Student: The site on this target, ribosomal protein bL9 from the Parcubacteria group, mixes greasy methionine, leucine, isoleucine and proline side chains with polar and charged ones. How does a binder cover the greasy parts without stranding polar groups away from water?

Target sequence: MTMKIVLLKDIAGVGRKNDVKNVSDGYALNFLIPKKLATPGTPAIIAHAERMKSEQAKEREVQENLLFKNLSGVEGVKIELSCKASDKGHLFASIHKEAIVAELKKQTRIDMLPEFLQLDKPIKEVGEHKIGVRVQDKTGGFTLVVTAA

Starting binder, an 80-residue minibinder: GRRRRRRRLRKEMKKNLENIIQIRRMIKLVKKQIKSKKKDKETKDPFRKLAIMLKQELQLALKLQKRLEKELEEAEEEEQ

A model of the two together, with the target as the first chain:
């Protein structure tokens, strides 16, 4: 004989938290329920579990869309920054990741953390500079144009 | 229409009856587990809390069945 249960935790080979499963009575009563890994699936408990699964799916979708928009939004973007420079085009103060991120937000309204910028050395010269961006295993880039004030 | 409402009520009653049968079976199994346990864990026994919860769920399901039966009787009388 089997009974319906709702999982309280992720269990490898069985299912994820809030899944409704049919399991043998013995497995449920002698293992899952005593170890607080599952509870019997009454209509009220099943309805609650299904609501929780739906809310978790919506939260994940929102997070994924935000990551995509930020990376997609910087591709091909050009931003400009005017800095004091010598006659040879050398900056008196180098440009660090934090300043680049601030200017990106100001000009494009894109929020980016300095740690996502792939910048080995601070920028010390006028000109066009390609700024790589990496978020997890995805990459993108934009262009910073530095001009002499 | 009236025919769809009666069909829906009968379907809900059948489903709720199946739920009642399953909850009673779960109560029987949980009571069996409580009898097989030693008394020194009675106040912390998760099966005792589960039995209380299942009995409450059973009472709600029984009330729903009675309400659905009344609604179906009213729908059948309107057909005359």
């Amino acid at each position: 004989m089997t009974m319906k249960i709702v999982l309280l935790k992720d269990i490898a080979g069985v299912g994820r938290k809030n899944d409704v499963k049919n399991v043998s009575d013995g497995y449920a009563l002698n293992f899952l329920i005593p170890k607080k890994l599952a509870t019997p699936g009454t209509p009220a408990i099943i309805a609650h579990a299904e609501r929780m699964k739906s809310e978790q799916a919506k939260e994940r979708e929102v997070q994924e869309n935000l990551l995509f928009k930020n990376l997609s939004g910087v591709e091909g973007v050009k931003i400009e920054l005017s800095c004091k420079a010598s006659d040879k085009g050398h900056l008196f103060a180098s440009i660090h990741k934090e300043a680049i991120v601030a200017e990106l937000k100001k000009q494009t309204r894109i929020d980016m953390l300095p740690e996502f910028l792939q910048l080995d050395k601070p920028i010390k010269e006028v000109g066009e500079h390609k700024i790589g961006v990496r978020v997890q295993d995805k990459t993108g880039g934009f262009t910073l144009v530095v001009t002499a004030a | 229409g009236r025919r769809r409402r009666r069909r829906r009520l009968r379907k809900e009653m059948k489903k709720n009856l199946e739920n009642i049968i399953q909850i009673r079976r779960m109560i029987k199994l949980v009571k069996k587990q409580i009898k097989s346990k030693k008394k020194d864990k009675e106040t912390k026994d998760p099966f005792r809390k589960l039995a209380i919860m299942l009995k409450q769920e059973l009472q709600l399901a029984l009330k729903l069945q009675k309400r659905l039966e009344k609604e179906l009787e009213e729908a059948e009388e309107e057909e005359q």

Tutor: We can judge that swap by swap, comparing each variant with the template, the best design so far. Every structure and binding effect here is computed rather than measured.

Student: The binder's R25, on helix 1, rests against target M1 and forms a salt bridge with target D25. Does R25Y make a better or a worse binder?

Tutor: A worse one, by prediction. The tyrosine hydrogen-bonds to D25, but the salt bridge and the M1 contact are gone. A neutral hydroxyl is probably a weaker partner for that carboxylate than a positive charge.

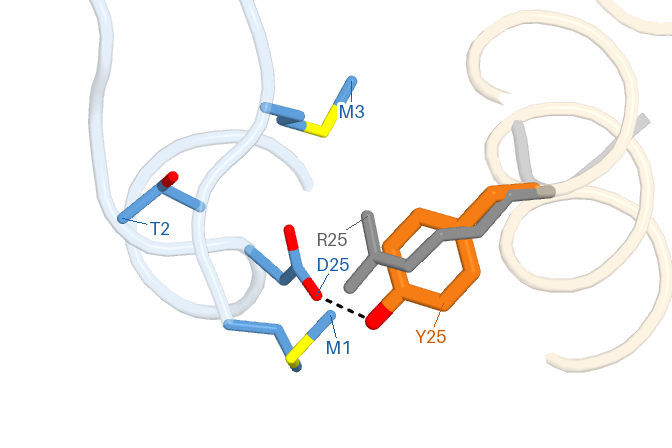
R25Y, with the old side chain in gray, the new one in orange, and target M1, T2, M3 and D25 in blue. In every panel, a dashed line is a polar contact in that particular model; some don't hold up in repeat predictions, and the text doesn't count them.

Student: Is the effect on affinity of R25I, at the same arginine, positive, negative or null?

Tutor: Strongly negative in the model, which finds no reliable pose. Isoleucine is short and nonpolar, so it presumably offers D25 nothing, where tyrosine at least offers a hydrogen bond. R25 stays.

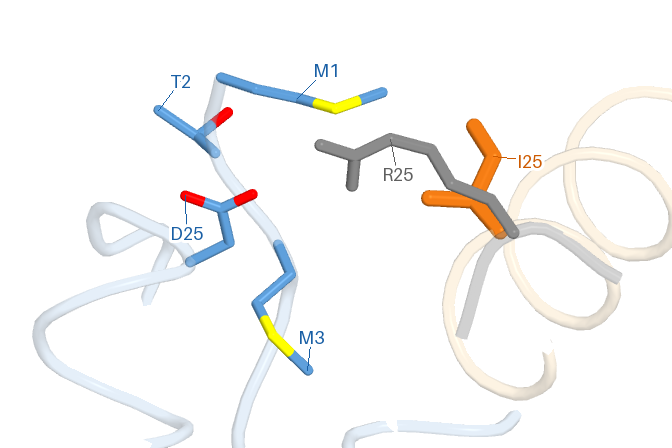
R25I beside target M1, T2, M3 and D25.

Student: On helix 2, the binder's E57 lies against target T42. Is E57F affinity-enhancing, affinity-reducing or neutral?

Tutor: It is predicted to be sharply affinity-reducing, with no dependable placement on the target. A bulky nonpolar ring may be a poor neighbour for the threonine hydroxyl.

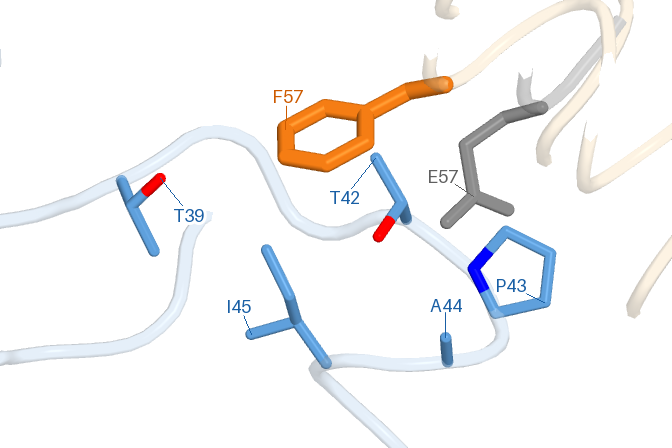
E57F with target T39, T42, P43, A44 and I45.

Student: The binder's L50, also on helix 2, touches target P40. Is L50Y better or worse?

Tutor: Neither; predicted binding stays comparable, so the template keeps leucine. Tyrosine reaches target I33 and T39 as well as P40, but the binder's M26 loses its contacts with target M3 and P40. The gains and losses may cancel.

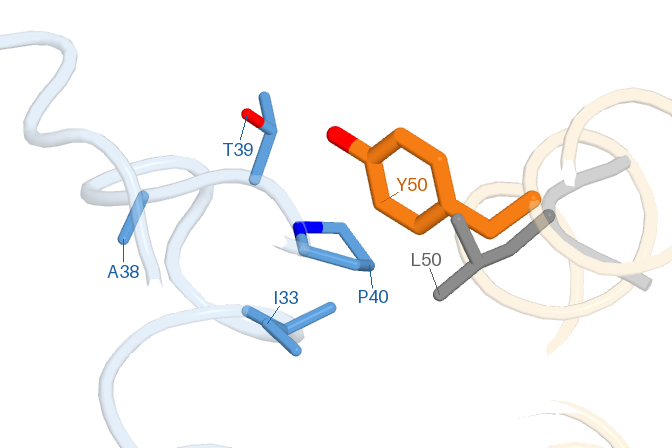
L50Y among target I33, A38, T39 and P40.

Student: What is the effect of M53Q, where the binder's helix 2 methionine meets target I45?

Tutor: About null, as computed, and the swap is not kept. Glutamine only grazes I45, and binder M26 loses target M3. Meanwhile binder I23 meets target P43, and binder E57 hydrogen-bonds to target T42. The I45 contact seems replaceable.

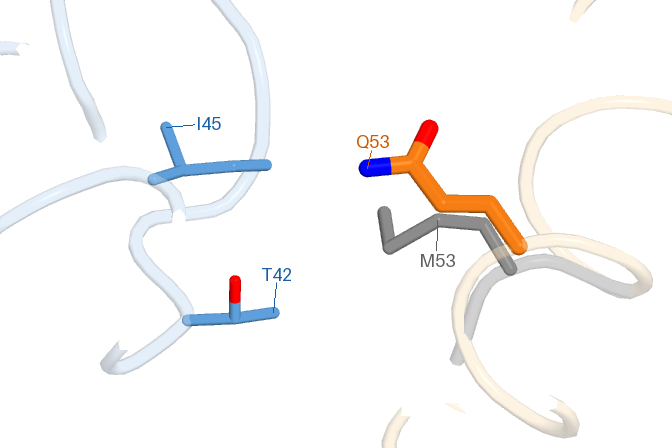
M53Q near target T42 and I45.

Student: The binder's N19, on helix 1, sits against target P43. How would you classify N19R?

Tutor: As strongly affinity-reducing in the prediction. No trustworthy pose emerges, so the reason is a guess: a long, charged arginine may not fit where a small amide meets the proline.

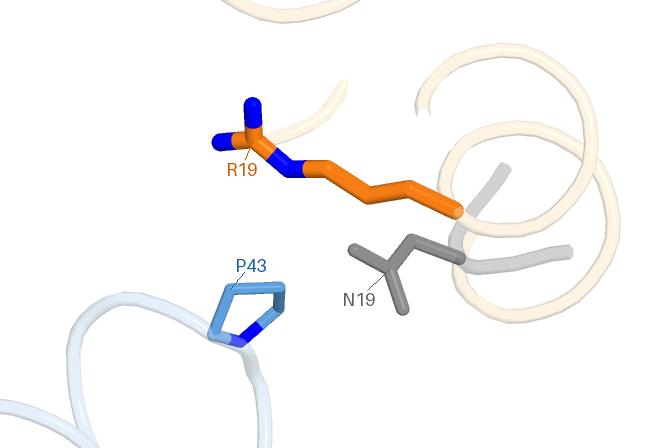
N19R next to target P43.

Student: The binder's Q22, on helix 1, has no steady contact with the target. Does Q22N help or hurt?

Tutor: Neither; modelled binding is comparable, and Q22 stays. Asparagine also finds no steady partner, which probably explains the indifference, although binder M26 again slips off target M3.

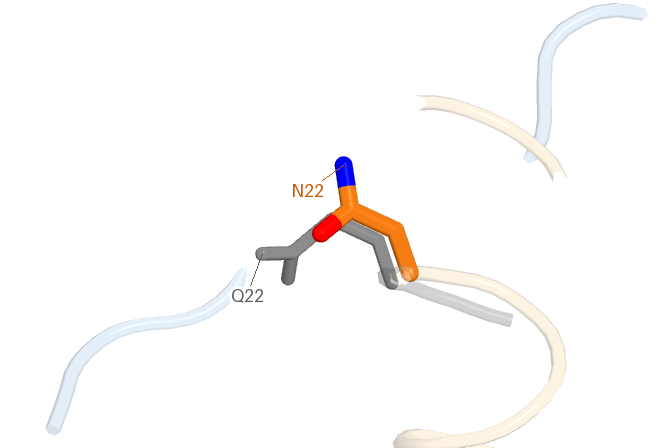
Q22N, with no target residue close enough to be drawn.

Student: That M26, on the binder's helix 1, touches target M3 and P40 in the template. Is M26K positive, negative or null?

Tutor: Very negative, by prediction, and the model cannot place the binder with confidence. Lysine would bring a charge between two nonpolar side chains, where shedding its water is likely to be costly.

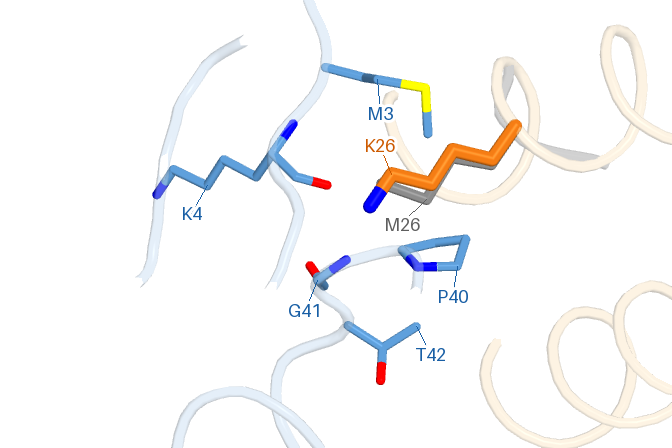
M26K laid onto the template's pose, with target M3, K4, P40, G41 and T42.

Student: The binder's L29, on helix 1, leans on target D25 and the target's own L29. Which class does L29N fall in?

Tutor: Affinity-reducing, by a wide computed margin, with no reliable pose. A polar amide probably cannot replace the packing of leucine against leucine.

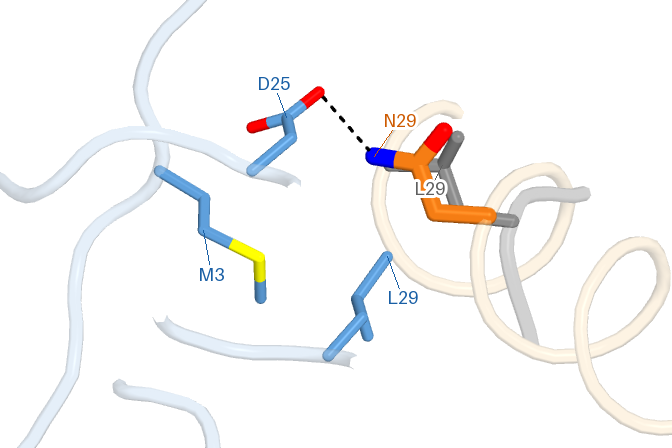
Binder swap L29N with target M3, D25 and L29.

Student: Back at the binder's E57, beside target T42, does E57T give a better or a worse binder?

Tutor: A far worse one is predicted, without a convincing pose. Since a small polar residue and a large nonpolar one both do badly, glutamate's reach or charge may matter. Its contact with T42 alone doesn't explain so large a loss.

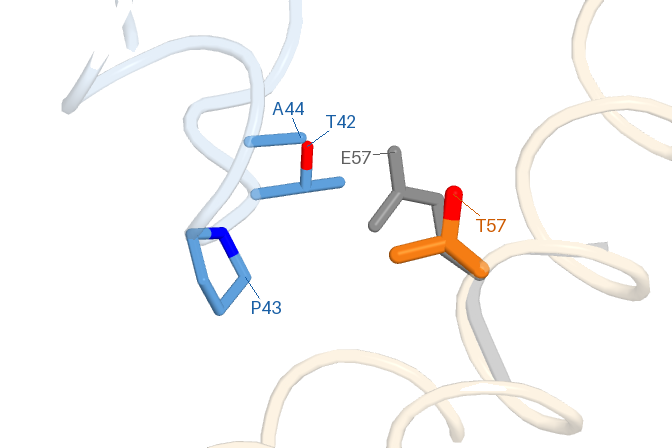
E57T laid onto the template's pose, with target T42, P43 and A44.

Student: What effect does L29E have, at the binder leucine facing target D25 and L29?

Tutor: A strongly negative one on predicted affinity, again with no dependable pose. Glutamate may repel D25, but neutral asparagine also does badly, so the loss of nonpolar packing is the likelier shared cause.

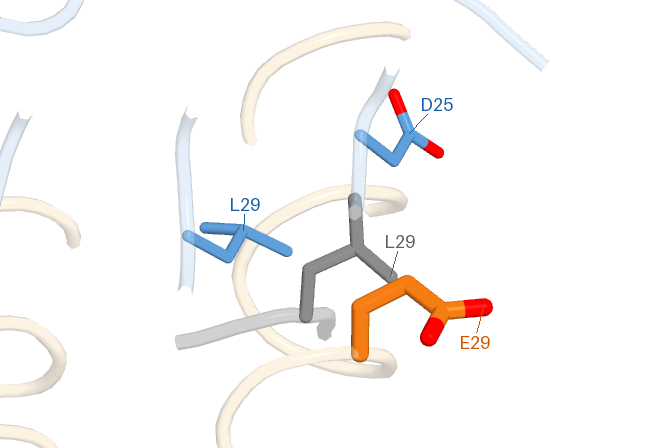
Binder swap L29E facing target D25 and L29.

Student: The binder's G1, in the loop at the start of the chain, has no lasting target contact. How does G1S classify?

Tutor: Neutral in the model, and not carried forward. Serine makes no steady contact either. Binder M26 loses target M3 even here, which suggests that this contact is marginal.

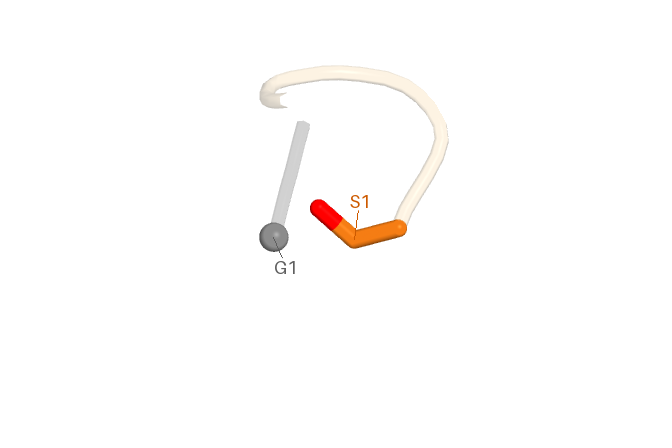
G1S, with no target residue near enough to be shown.

Student: M26W replaces the binder methionine that touches target M3 and P40. Does that swap turn the template into a better or a worse binder?

Tutor: A far better one, by prediction, and this variant becomes the template. Tryptophan keeps M3 and P40 and adds target K4, G41 and T42, while binder M53 lets go of target I45. The broad, rigid ring probably covers a surface that methionine only partly fills, and it brings no charge to bury.

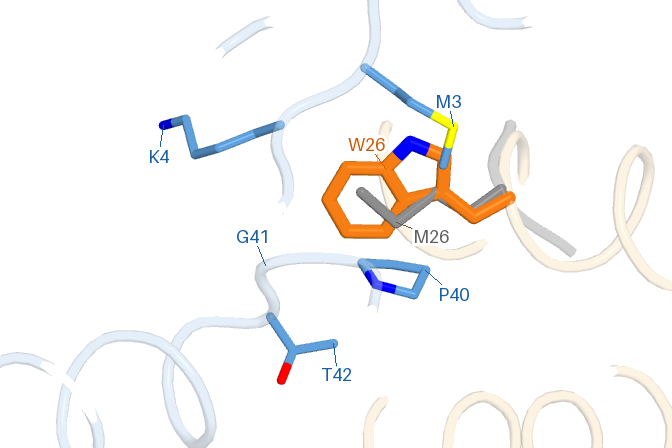
M26W with target M3, K4, P40, G41 and T42.

Student: The binder's F47, on helix 2, nestles against target L29, I33 and P34. Is F47W positive, negative or null?

Tutor: Strongly negative, as computed, so F47 stays. The new ring touches the same residues, but contacts shift elsewhere. Binder W26 loses target K4, G41 and T42 and picks up I5, binder I23 meets target P43, and binder R25 hydrogen-bonds to the backbone of target T2. The larger ring may nudge the binder enough to unseat W26, a loss the new contacts apparently cannot repay.

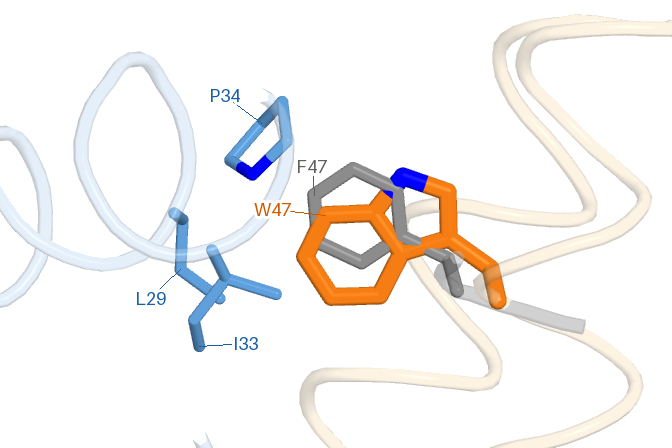
F47W against target L29, I33 and P34.

Student: The binder's P46, on helix 2, only brushes target I33, P34 and K36. Is P46V enhancing, reducing or neutral?

Tutor: Affinity-enhancing in the prediction, so it joins W26 in the template. Valine settles against I33, and that nonpolar contact is a plausible cause. Replacing proline also restores a backbone NH, which might steady the helix.

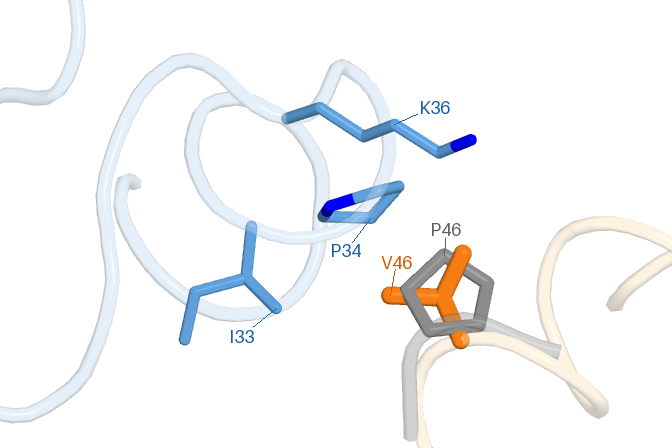
P46V near target I33, P34 and K36.

Student: The binder's W26 spans target M3, K4, P40, G41 and T42. Is W26N a better or a worse binder?

Tutor: A worse one, in the model, so tryptophan stays. Asparagine merely skims M3 and P40, and is probably too small and polar to cover this patch.

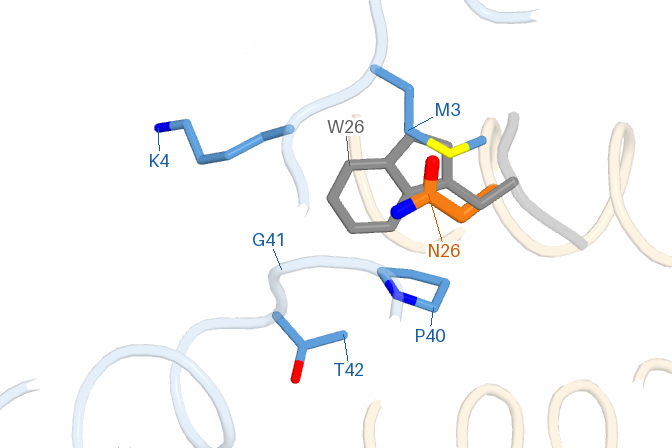
W26N with target M3, K4, P40, G41 and T42.

Student: Which design comes out best overall?

Tutor: The one carrying M26W and P46V. It is predicted to bind far better than the start, and its interface is modelled with confidence.

Final sequence: GRRRRRRRLRKEMKKNLENIIQIRRWIKLVKKQIKSKKKDKETKDVFRKLAIMLKQELQLALKLQKRLEKELEEAEEEEQ

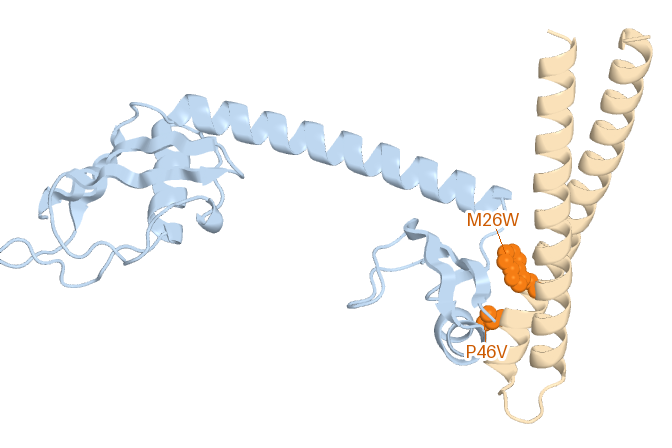
The whole final complex, with the target in pale blue, the binder in pale orange, and the side chains changed by M26W and P46V as orange spheres.

Student: So what does this target want from a binder?

Tutor: The predictions favor nonpolar cover for two patches. One takes a broad aromatic ring, binder W26, across target M3, K4 and P40 to T42. The other, around target L29, I33 and P34, takes the binder's L29, V46 and F47, with binder L50 bridging target I33 and P40.

Around these, they favor keeping the binder's polar residues: positive R25 paired with target D25, compact N19 at target P43, and E57 at target T42. The final model also has binder K39 hydrogen-bonding to target N30 and binder T43 against target P34, though no swap tests either.

They disfavor lysine or asparagine at binder position 26, polar or acidic residues at 29, arginine at 19, and giving up R25 or E57. Extra bulk needs the right place: tryptophan is favored at 26 and strongly disfavored at 47, while tyrosine at 50 brings no predicted gain. Judge each new contact together with what it displaces elsewhere.